Student: The target is the regulatory protein Cgi121 from Methanocaldococcus jannaschii: MIIRGIRGARINNEIFNLGLKFQILNADVVATKKHVLHAINQAKTKKPIAKSFWMEILVRASGQRQIHEAIKIIGAKDGNVCLICEDEETFRKIYELIGGEIDDSVLEINEDKERLIREIFKIRGFGNVVERVLEKIALIELKKE

The starting design is a 67-residue minibinder: SLEAVIARLIKRIEKAAGKGNKAANKLLKDMKRDLKKVGDDKDGRHIVHQAAAYLFEEIEDEDAANN

Folding the sequences together gives this model.
């Protein structure tokens, strides 16, 4: 499984028509690689909300129960993305279509990104934003099932 | 273009629905309804396409497993 940040990607919707095993997230909403790894772990271990493993990663990472809402919250857009692929061949095929520069620093937190993440995940008060996001997505199991 | 990508997916779903796949027929109806609801909102149309592509991939995988 390959997880990489990409700066300056352009989303070509054709990527979703290819039958490839991948997920692609808006890196501006990703609270470091830990957020992604936690969502992947939930997709492997929790009762599924979505119909596929790759959809489950998106649903879990977004904190949303429905796929359309999950895409709205954390679905990839032109710019900074987190690309999660089954293998190197899948990564190469998607990267060829979206372009950009591989740069894992897009997954890291800065002040502007923290403010956006706090707004999107409705995090108030003190505390590390990464830990607060992990708490939010862990609690989806208790509330939305 | 996004519209060409959407049209290609719809054609594939229509083919599966025409062969009697009930899940494909439901997906087709839902996708067309959702596209009408969002109109020419590009962001909305992108979301509808991406969601339908994921759902159709599951329909195709399930169909292959049964055949």
């Amino acid at each position: 499984m390959i997880i990489r940040g990409i700066r300056g990607a352009r989303i070509n919707n054709e990527i979703f028509n290819l039958g490839l095993k991948f997920q692609i997230l808006n890196a501006d909403v990703v609270a470091t690689k830990k957020h992604v790894l936690h969502a992947i772990n939930q997709a492997k271990t929790k009762k599924p909300i979505a119909k596929s493993f790759w959809m489950e990663i998106l649903v879990r990472a977004s904190g949303q129960r429905q796929i359309h809402e999950a895409i709205k919250i954390i679905g990839a857009k032109d710019g900074n993305v987190c690309l999660i692929c089954e293998d190197e061949e899948t990564f190469r095929k998607i990267y060829e279509l979206i372009g950009g520069e591989i740069d894992d620093s897009v997954l890291e937190i800065n002040e502007d990104k923290e403010r956006l993440i706090r707004e999107i995940f409705k995090i108030r008060g003190f505390g590390n934003v990464v830990e607060r996001v992990l708490e939010k997505i862990a609690l989806i199991e208790l509330k939305k099932e | 273009s996004l519209e060409a990508v959407i049209a290609r997916l719809i054609k594939r779903i229509e083919k599966a629905a025409g062969k009697g796949n009930k899940a494909a027929n439901k997906l087709l109806k839902d996708m067309k309804r959702d596209l009408k609801k969002v109109g020419d909102d590009k962001d909305g149309r992108h979301i509808v396409h991406q969601a339908a592509a994921y759902l159709f991939e599951e329909i195709e995988d399930e169909d292959a497993a049964n055949n």

How does it sit on the target?

Tutor: Mostly through its third helix. Binder Ile47, Gln50, Ala51, Ala53, Tyr54 and Leu55 cover a largely nonpolar patch around target Phe16, Met55, Ile67 and Ile71. Binder His46, His49 and the first helix meet a polar edge formed by target Asn13, Glu14 and Asn17, while binder Glu57 and Asp61 pair with target Lys21. These structures, and every shift in binding we discuss, are computed rather than measured.

Student: Does the V48F mutant weaken or strengthen the association with the target?

Tutor: It probably weakens it, by prediction. Neither valine nor phenylalanine at this third-helix position keeps a contact with the target. Elsewhere, binder His49 loses its hydrogen bond to target Asn13 and binder Tyr54 gains one to the backbone of target Phe22, so any effect seems indirect. The start remains our baseline.

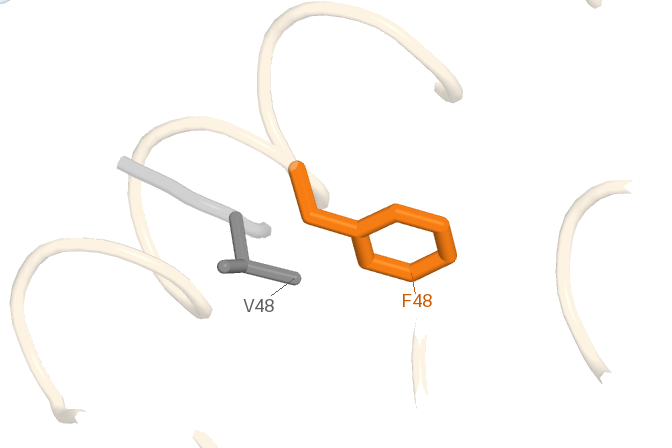
V48F is shown with the old side chain gray and the new one orange; target residues, otherwise blue, are too distant to appear. The close-ups each come from a single predicted structure, whose polar contacts are dashed; only those that persist from model to model count as bonds in the text.

Student: If we make Q50I, do we lose affinity?

Tutor: No, predicted affinity is kept, though with no gain the change is set aside. Like glutamine, isoleucine at this third-helix site rests against target Phe16 and Ile71, which suggests that the polar amide is dispensable.

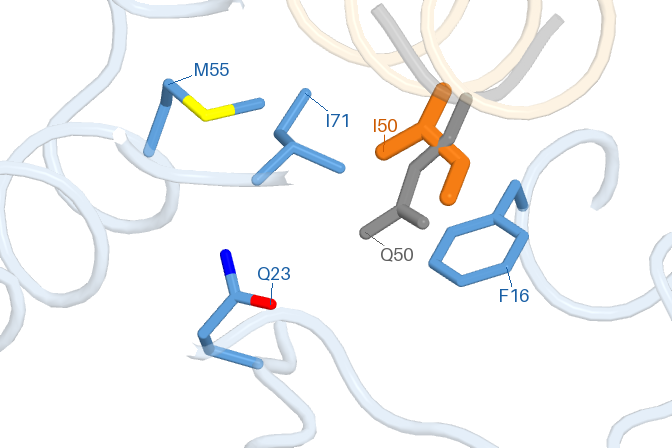
Q50I is shown with target Phe16, Gln23, Met55 and Ile71.

Student: Does the mutant with A51L and A53V bind less well than the baseline?

Tutor: Yes, it is predicted to bind far less well. Binder Ala51 lies against target Ile67 and His68, and binder Ala53 against target Phe16. The mutant cannot be placed reliably, so there are no new contacts to read. Larger side chains may crowd these close approaches, but neither change can be singled out.

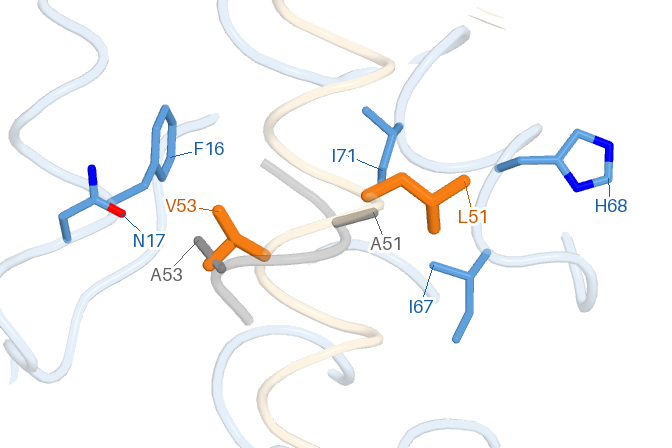
A51L and A53V are shown with target Phe16, Asn17, Ile67, His68 and Ile71.

Student: Does combining H46Q, A51I and E57N reduce the binder's affinity?

Tutor: Yes, it reduces the computed affinity. Binder Gln46 touches target Asn13 without the histidine's hydrogen bond. Binder Ile51 meets target His68 and Ile71 instead of Ile67 and His68, and neutral Asn57 gives up the binder's salt bridge from that position to target Lys21. Lost polar contacts could explain the drop, though the changes are not separated here.

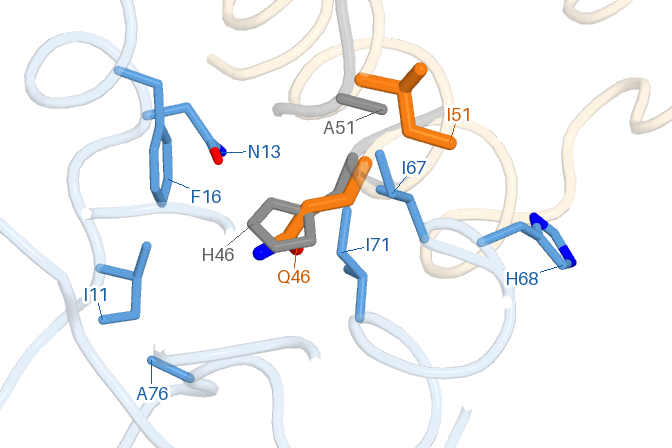
A51I and H46Q are shown with target residues including Asn13, Ile67, His68 and Ile71.

Student: Does Q50H weaken or strengthen the association?

Tutor: It does neither in the model, so the baseline keeps Gln50. Histidine holds the same contacts with target Phe16 and Ile71. The binder's first helix loses hydrogen bonds to target Asn17, while its Tyr54 gains others to the backbone of target Lys51 and Ser52, perhaps an even trade.

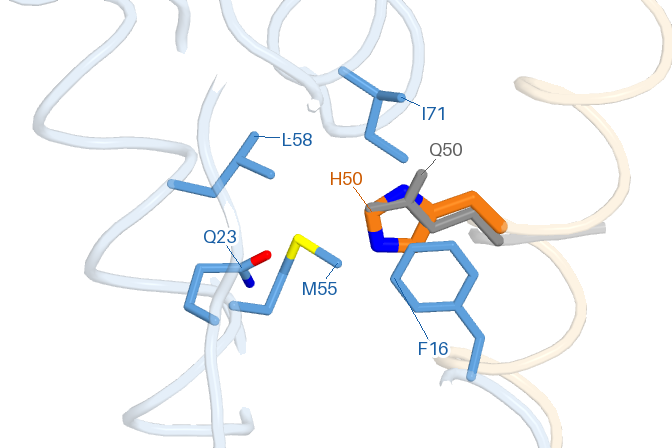
Q50H is shown with target Phe16, Gln23, Met55, Leu58 and Ile71.

Student: If we make E58W, do we lose affinity?

Tutor: Yes, predicted affinity falls sharply. Binder Glu58, late in the third helix, lies against target Lys51 and Ser52, and with tryptophan no trustworthy arrangement of the complex emerges. A bulky ring may suit that polar loop much less than a flexible acid does.

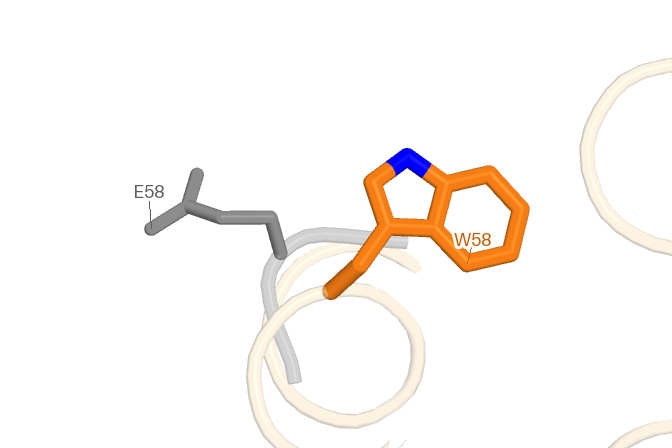
E58W is shown with the old binder laid onto the new pose and no target residue near enough to draw.

Student: Does the mutant with H49Y and A53I bind less well than the baseline?

Tutor: Yes, less well, as modelled. Binder His49 hydrogen-bonds to target Asn13 and Asn17 and touches Phe16. Tyrosine keeps the Asn17 bond, but switches to the backbone of Asn13 and leaves Phe16. Binder Ile53 reaches target Asn17 as well as Phe16. The first helix loses contacts along this edge, so the added bulk may displace it.

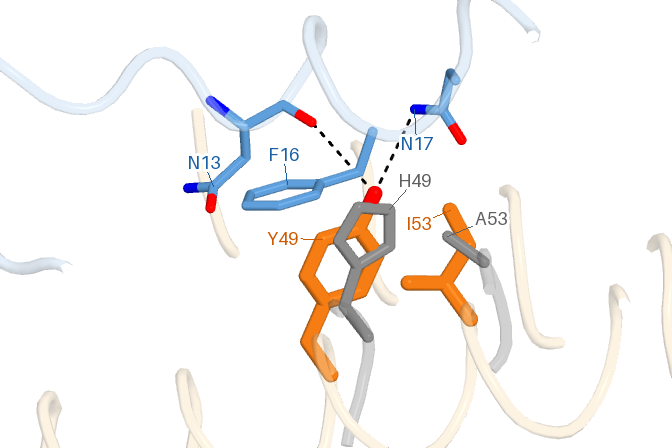
H49Y and A53I are shown with target Asn13, Phe16 and Asn17.

Student: Does H49F alone reduce affinity?

Tutor: Yes, it is expected to. Phenylalanine lies against target Asn13, Phe16 and Asn17, but its ring cannot form the histidine's hydrogen bonds. The two asparagines apparently prefer a compact, polar partner.

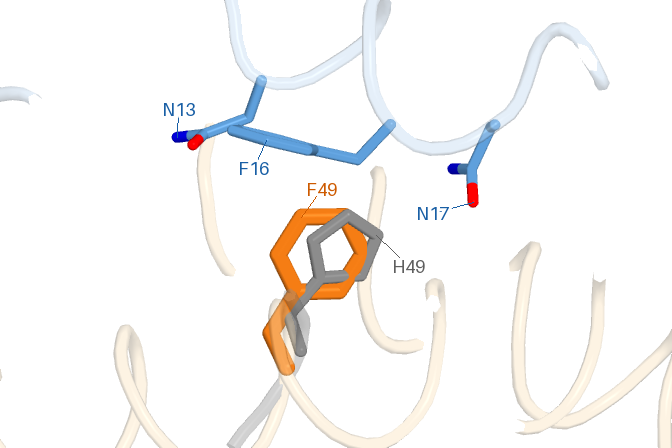
H49F is shown with target Asn13, Phe16 and Asn17.

Student: Does H49Y with Q50E weaken or strengthen the association?

Tutor: It weakens the predicted association. Binder Glu50 retains the contacts with target Phe16 and Ile71, while binder Tyr49 bonds to the backbone of target Asn13 and no longer to Asn17. That fits a preference for histidine, although a charge beside the nonpolar patch could also cost something.

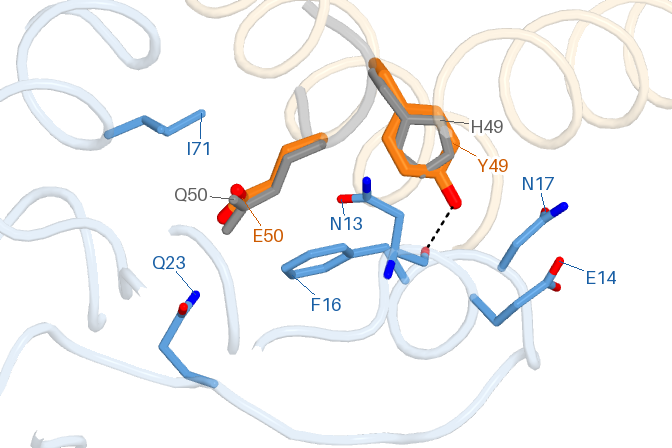
H49Y and Q50E are shown with target residues including Asn13, Phe16, Asn17 and Ile71.

Student: If we make Q50F, do we lose affinity?

Tutor: No, computed affinity stays about level, and the baseline stands. The ring keeps target Phe16 and Ile71 and also reaches Met55 and Leu58. However, binder Ala51 loses touch with target Ile67 and His68, so the extra packing may be offset next door.

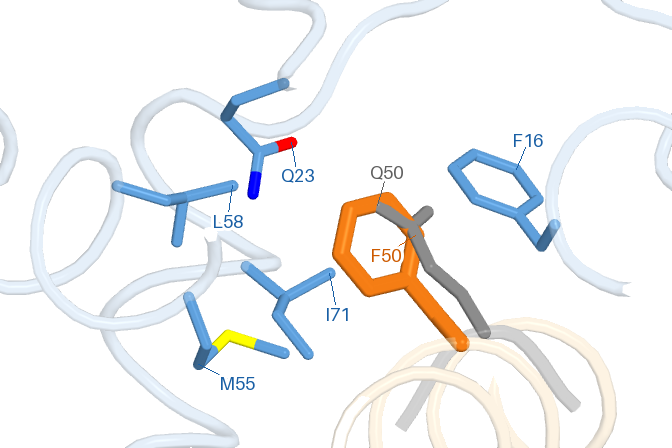
Q50F is shown with target Phe16, Gln23, Met55, Leu58 and Ile71.

Student: Does the I47Y mutant bind less well than the baseline?

Tutor: Yes, the prediction is weaker binding. Binder Ile47, early in the third helix, nestles among target His68, Ile71 and Lys72, whereas tyrosine keeps only Ile71. Binder Gln50 and Ala51 also lose contacts with that target helix. A branched aliphatic side chain seems to fit better than a long aromatic one.

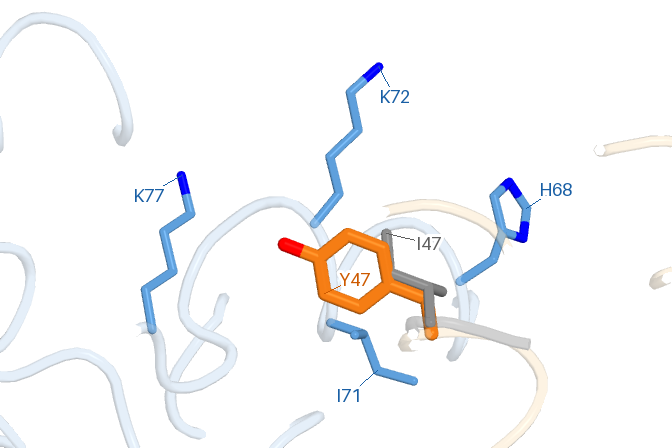
I47Y is shown with target His68, Ile71, Lys72 and Lys77.

Student: Does combining N25Q, L55E and D61E reduce affinity?

Tutor: No, it greatly raises predicted affinity, and this mutant becomes the baseline. Where binder Leu55 touches target Met55, Glu55 instead forms a salt bridge with target Lys51. Binder Glu61 preserves the aspartate's bridge to target Lys21, and position 25, in the binder's second helix, has no lasting contact either way. Binder Asp34 also comes against target His68. The new charge pair is a plausible cause, but no mutant isolates it.

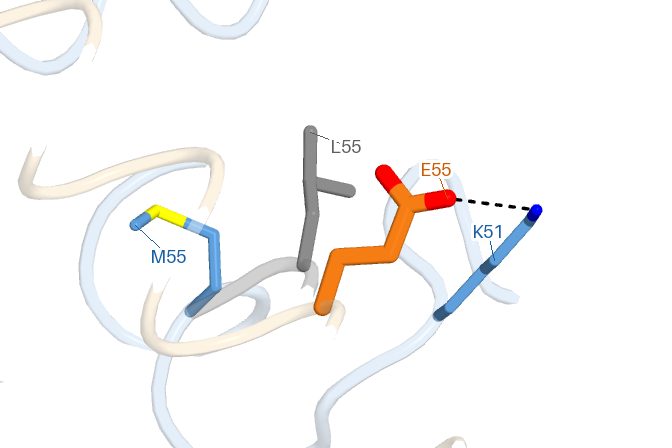
L55E is shown with target Lys51 and Met55.

Student: Does adding D43E and E57N weaken or strengthen the association?

Tutor: It strengthens it slightly in the model, and both changes are carried forward. In the third helix, binder Glu43 just grazes target Lys72 and Lys77, where aspartate has no regular contact. Binder Glu57 already lacks its salt bridge in this baseline, and asparagine rests on target Gly19 just as it does. The contacts do not clearly explain the gain.

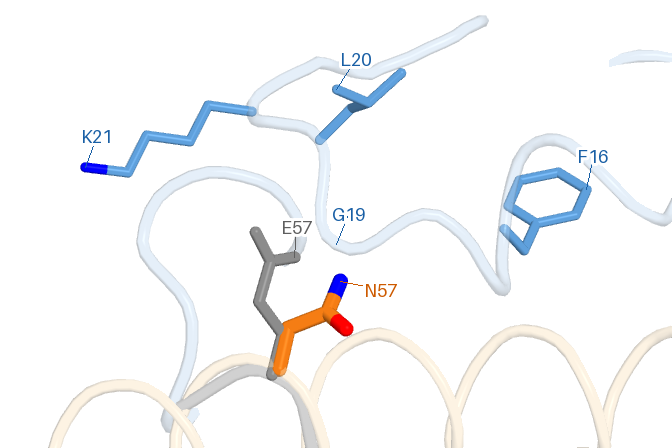
E57N is shown with target Phe16, Gly19, Leu20 and Lys21.

Student: If we make H46E and Y54K, do we lose affinity?

Tutor: Yes, predicted affinity falls steeply, and the pair is dropped. Binder Tyr54 sits against target Phe16, Trp54 and Met55, and hydrogen-bonds to target Gln23 and the backbone of Phe22. Lysine retains only the Met55 contact and the backbone bond, bringing a charge to a largely nonpolar site. Binder Glu46 also loses the histidine's bond to target Asn13.

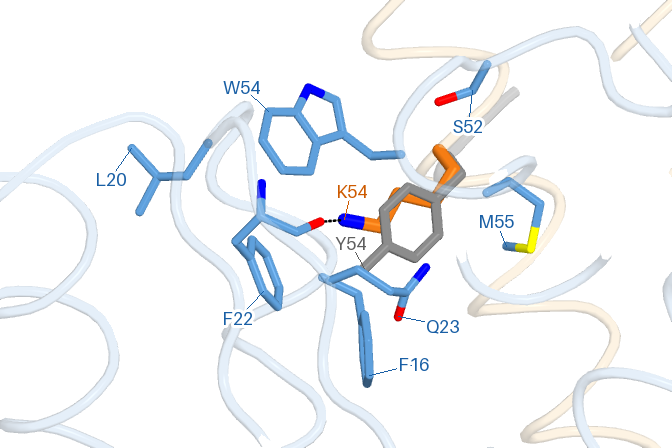
Y54K is shown with target residues including Phe16, Phe22, Gln23, Trp54 and Met55.

Student: Does the mutant with H46E alone bind less well than the baseline?

Tutor: No, it is predicted to bind slightly better, and becomes the baseline. Glutamate only brushes target Asn13 where histidine forms a hydrogen bond, so the contacts leave the gain unexplained. The result does point to Y54K as the source of the previous loss, probably through removal of the aromatic ring.

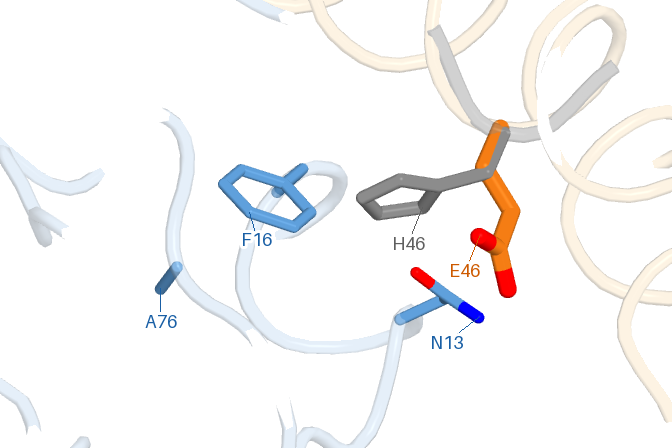
H46E is shown with target Asn13, Phe16 and Ala76.

Student: Does combining V5A, I10E and A51I reduce affinity?

Tutor: No, it leaves computed affinity about as it is, and the changes are not kept. In the binder's first helix, Ala5 preserves valine's contacts with target Asn13, Glu14 and Asn17 and adds a backbone hydrogen bond to Glu14, while position 10 stays off the interface. Binder Ile51 packs against target Ile67 and Ile71, which alanine only skims, but binder Gln50 loses its contact with Ile71. Gains and losses may cancel.

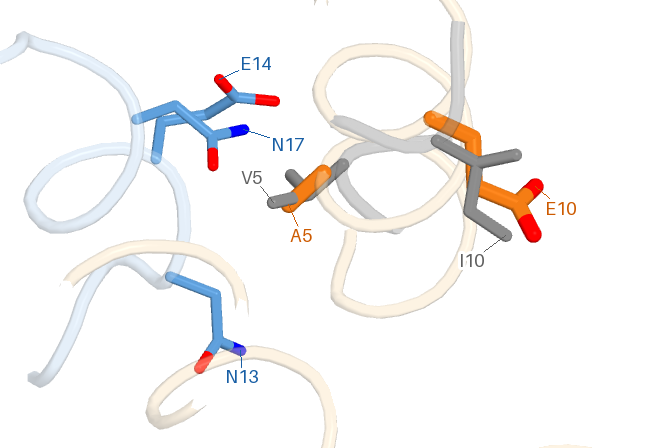
V5A and I10E are shown with target Asn13, Glu14 and Asn17.

Student: Which design comes out best overall?

Tutor: The one carrying N25Q, D43E, H46E, L55E, E57N and D61E, which is predicted to bind far better than the start, with a confidently modelled interface: SLEAVIARLIKRIEKAAGKGNKAAQKLLKDMKRDLKKVGDDKEGREIVHQAAAYEFNEIEEEDAANN

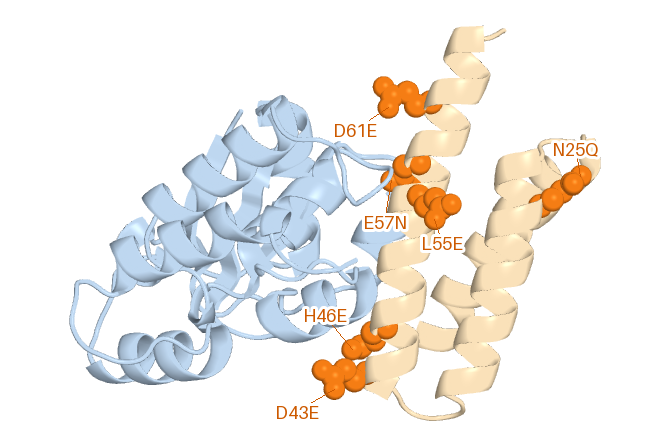
The whole final complex is shown with the target pale blue, the binder pale orange and the side chains that differ from the start as orange spheres.

Student: So what does this target want from a binder?

Tutor: The predictions favor a helix laid across target Phe16, Met55 and Ile71, with polar partners around it. On the binder, that means a tyrosine at 54 that both packs and hydrogen-bonds, a branched nonpolar residue at 47, and a compact, hydrogen-bonding histidine at 49. Acids at binder 55 and 61 face target Lys51 and Lys21, though their benefit is seen only within a combined change. The first helix adds support, with binder Arg8 pairing with target Glu14 and binder Arg12 bonding to the backbone of target Asn17. Binder position 50 is tolerant, taking glutamine, isoleucine, histidine or phenylalanine about equally.

The predictions disfavor lysine at binder 54, tryptophan at 58, tyrosine at 47, larger rings at 49 and probably phenylalanine at 48. Alanine is the cautious choice at 53, where larger residues appear only in combinations that fare worse. Position 51 accepts isoleucine in one setting, but leucine there together with valine at 53 is best avoided.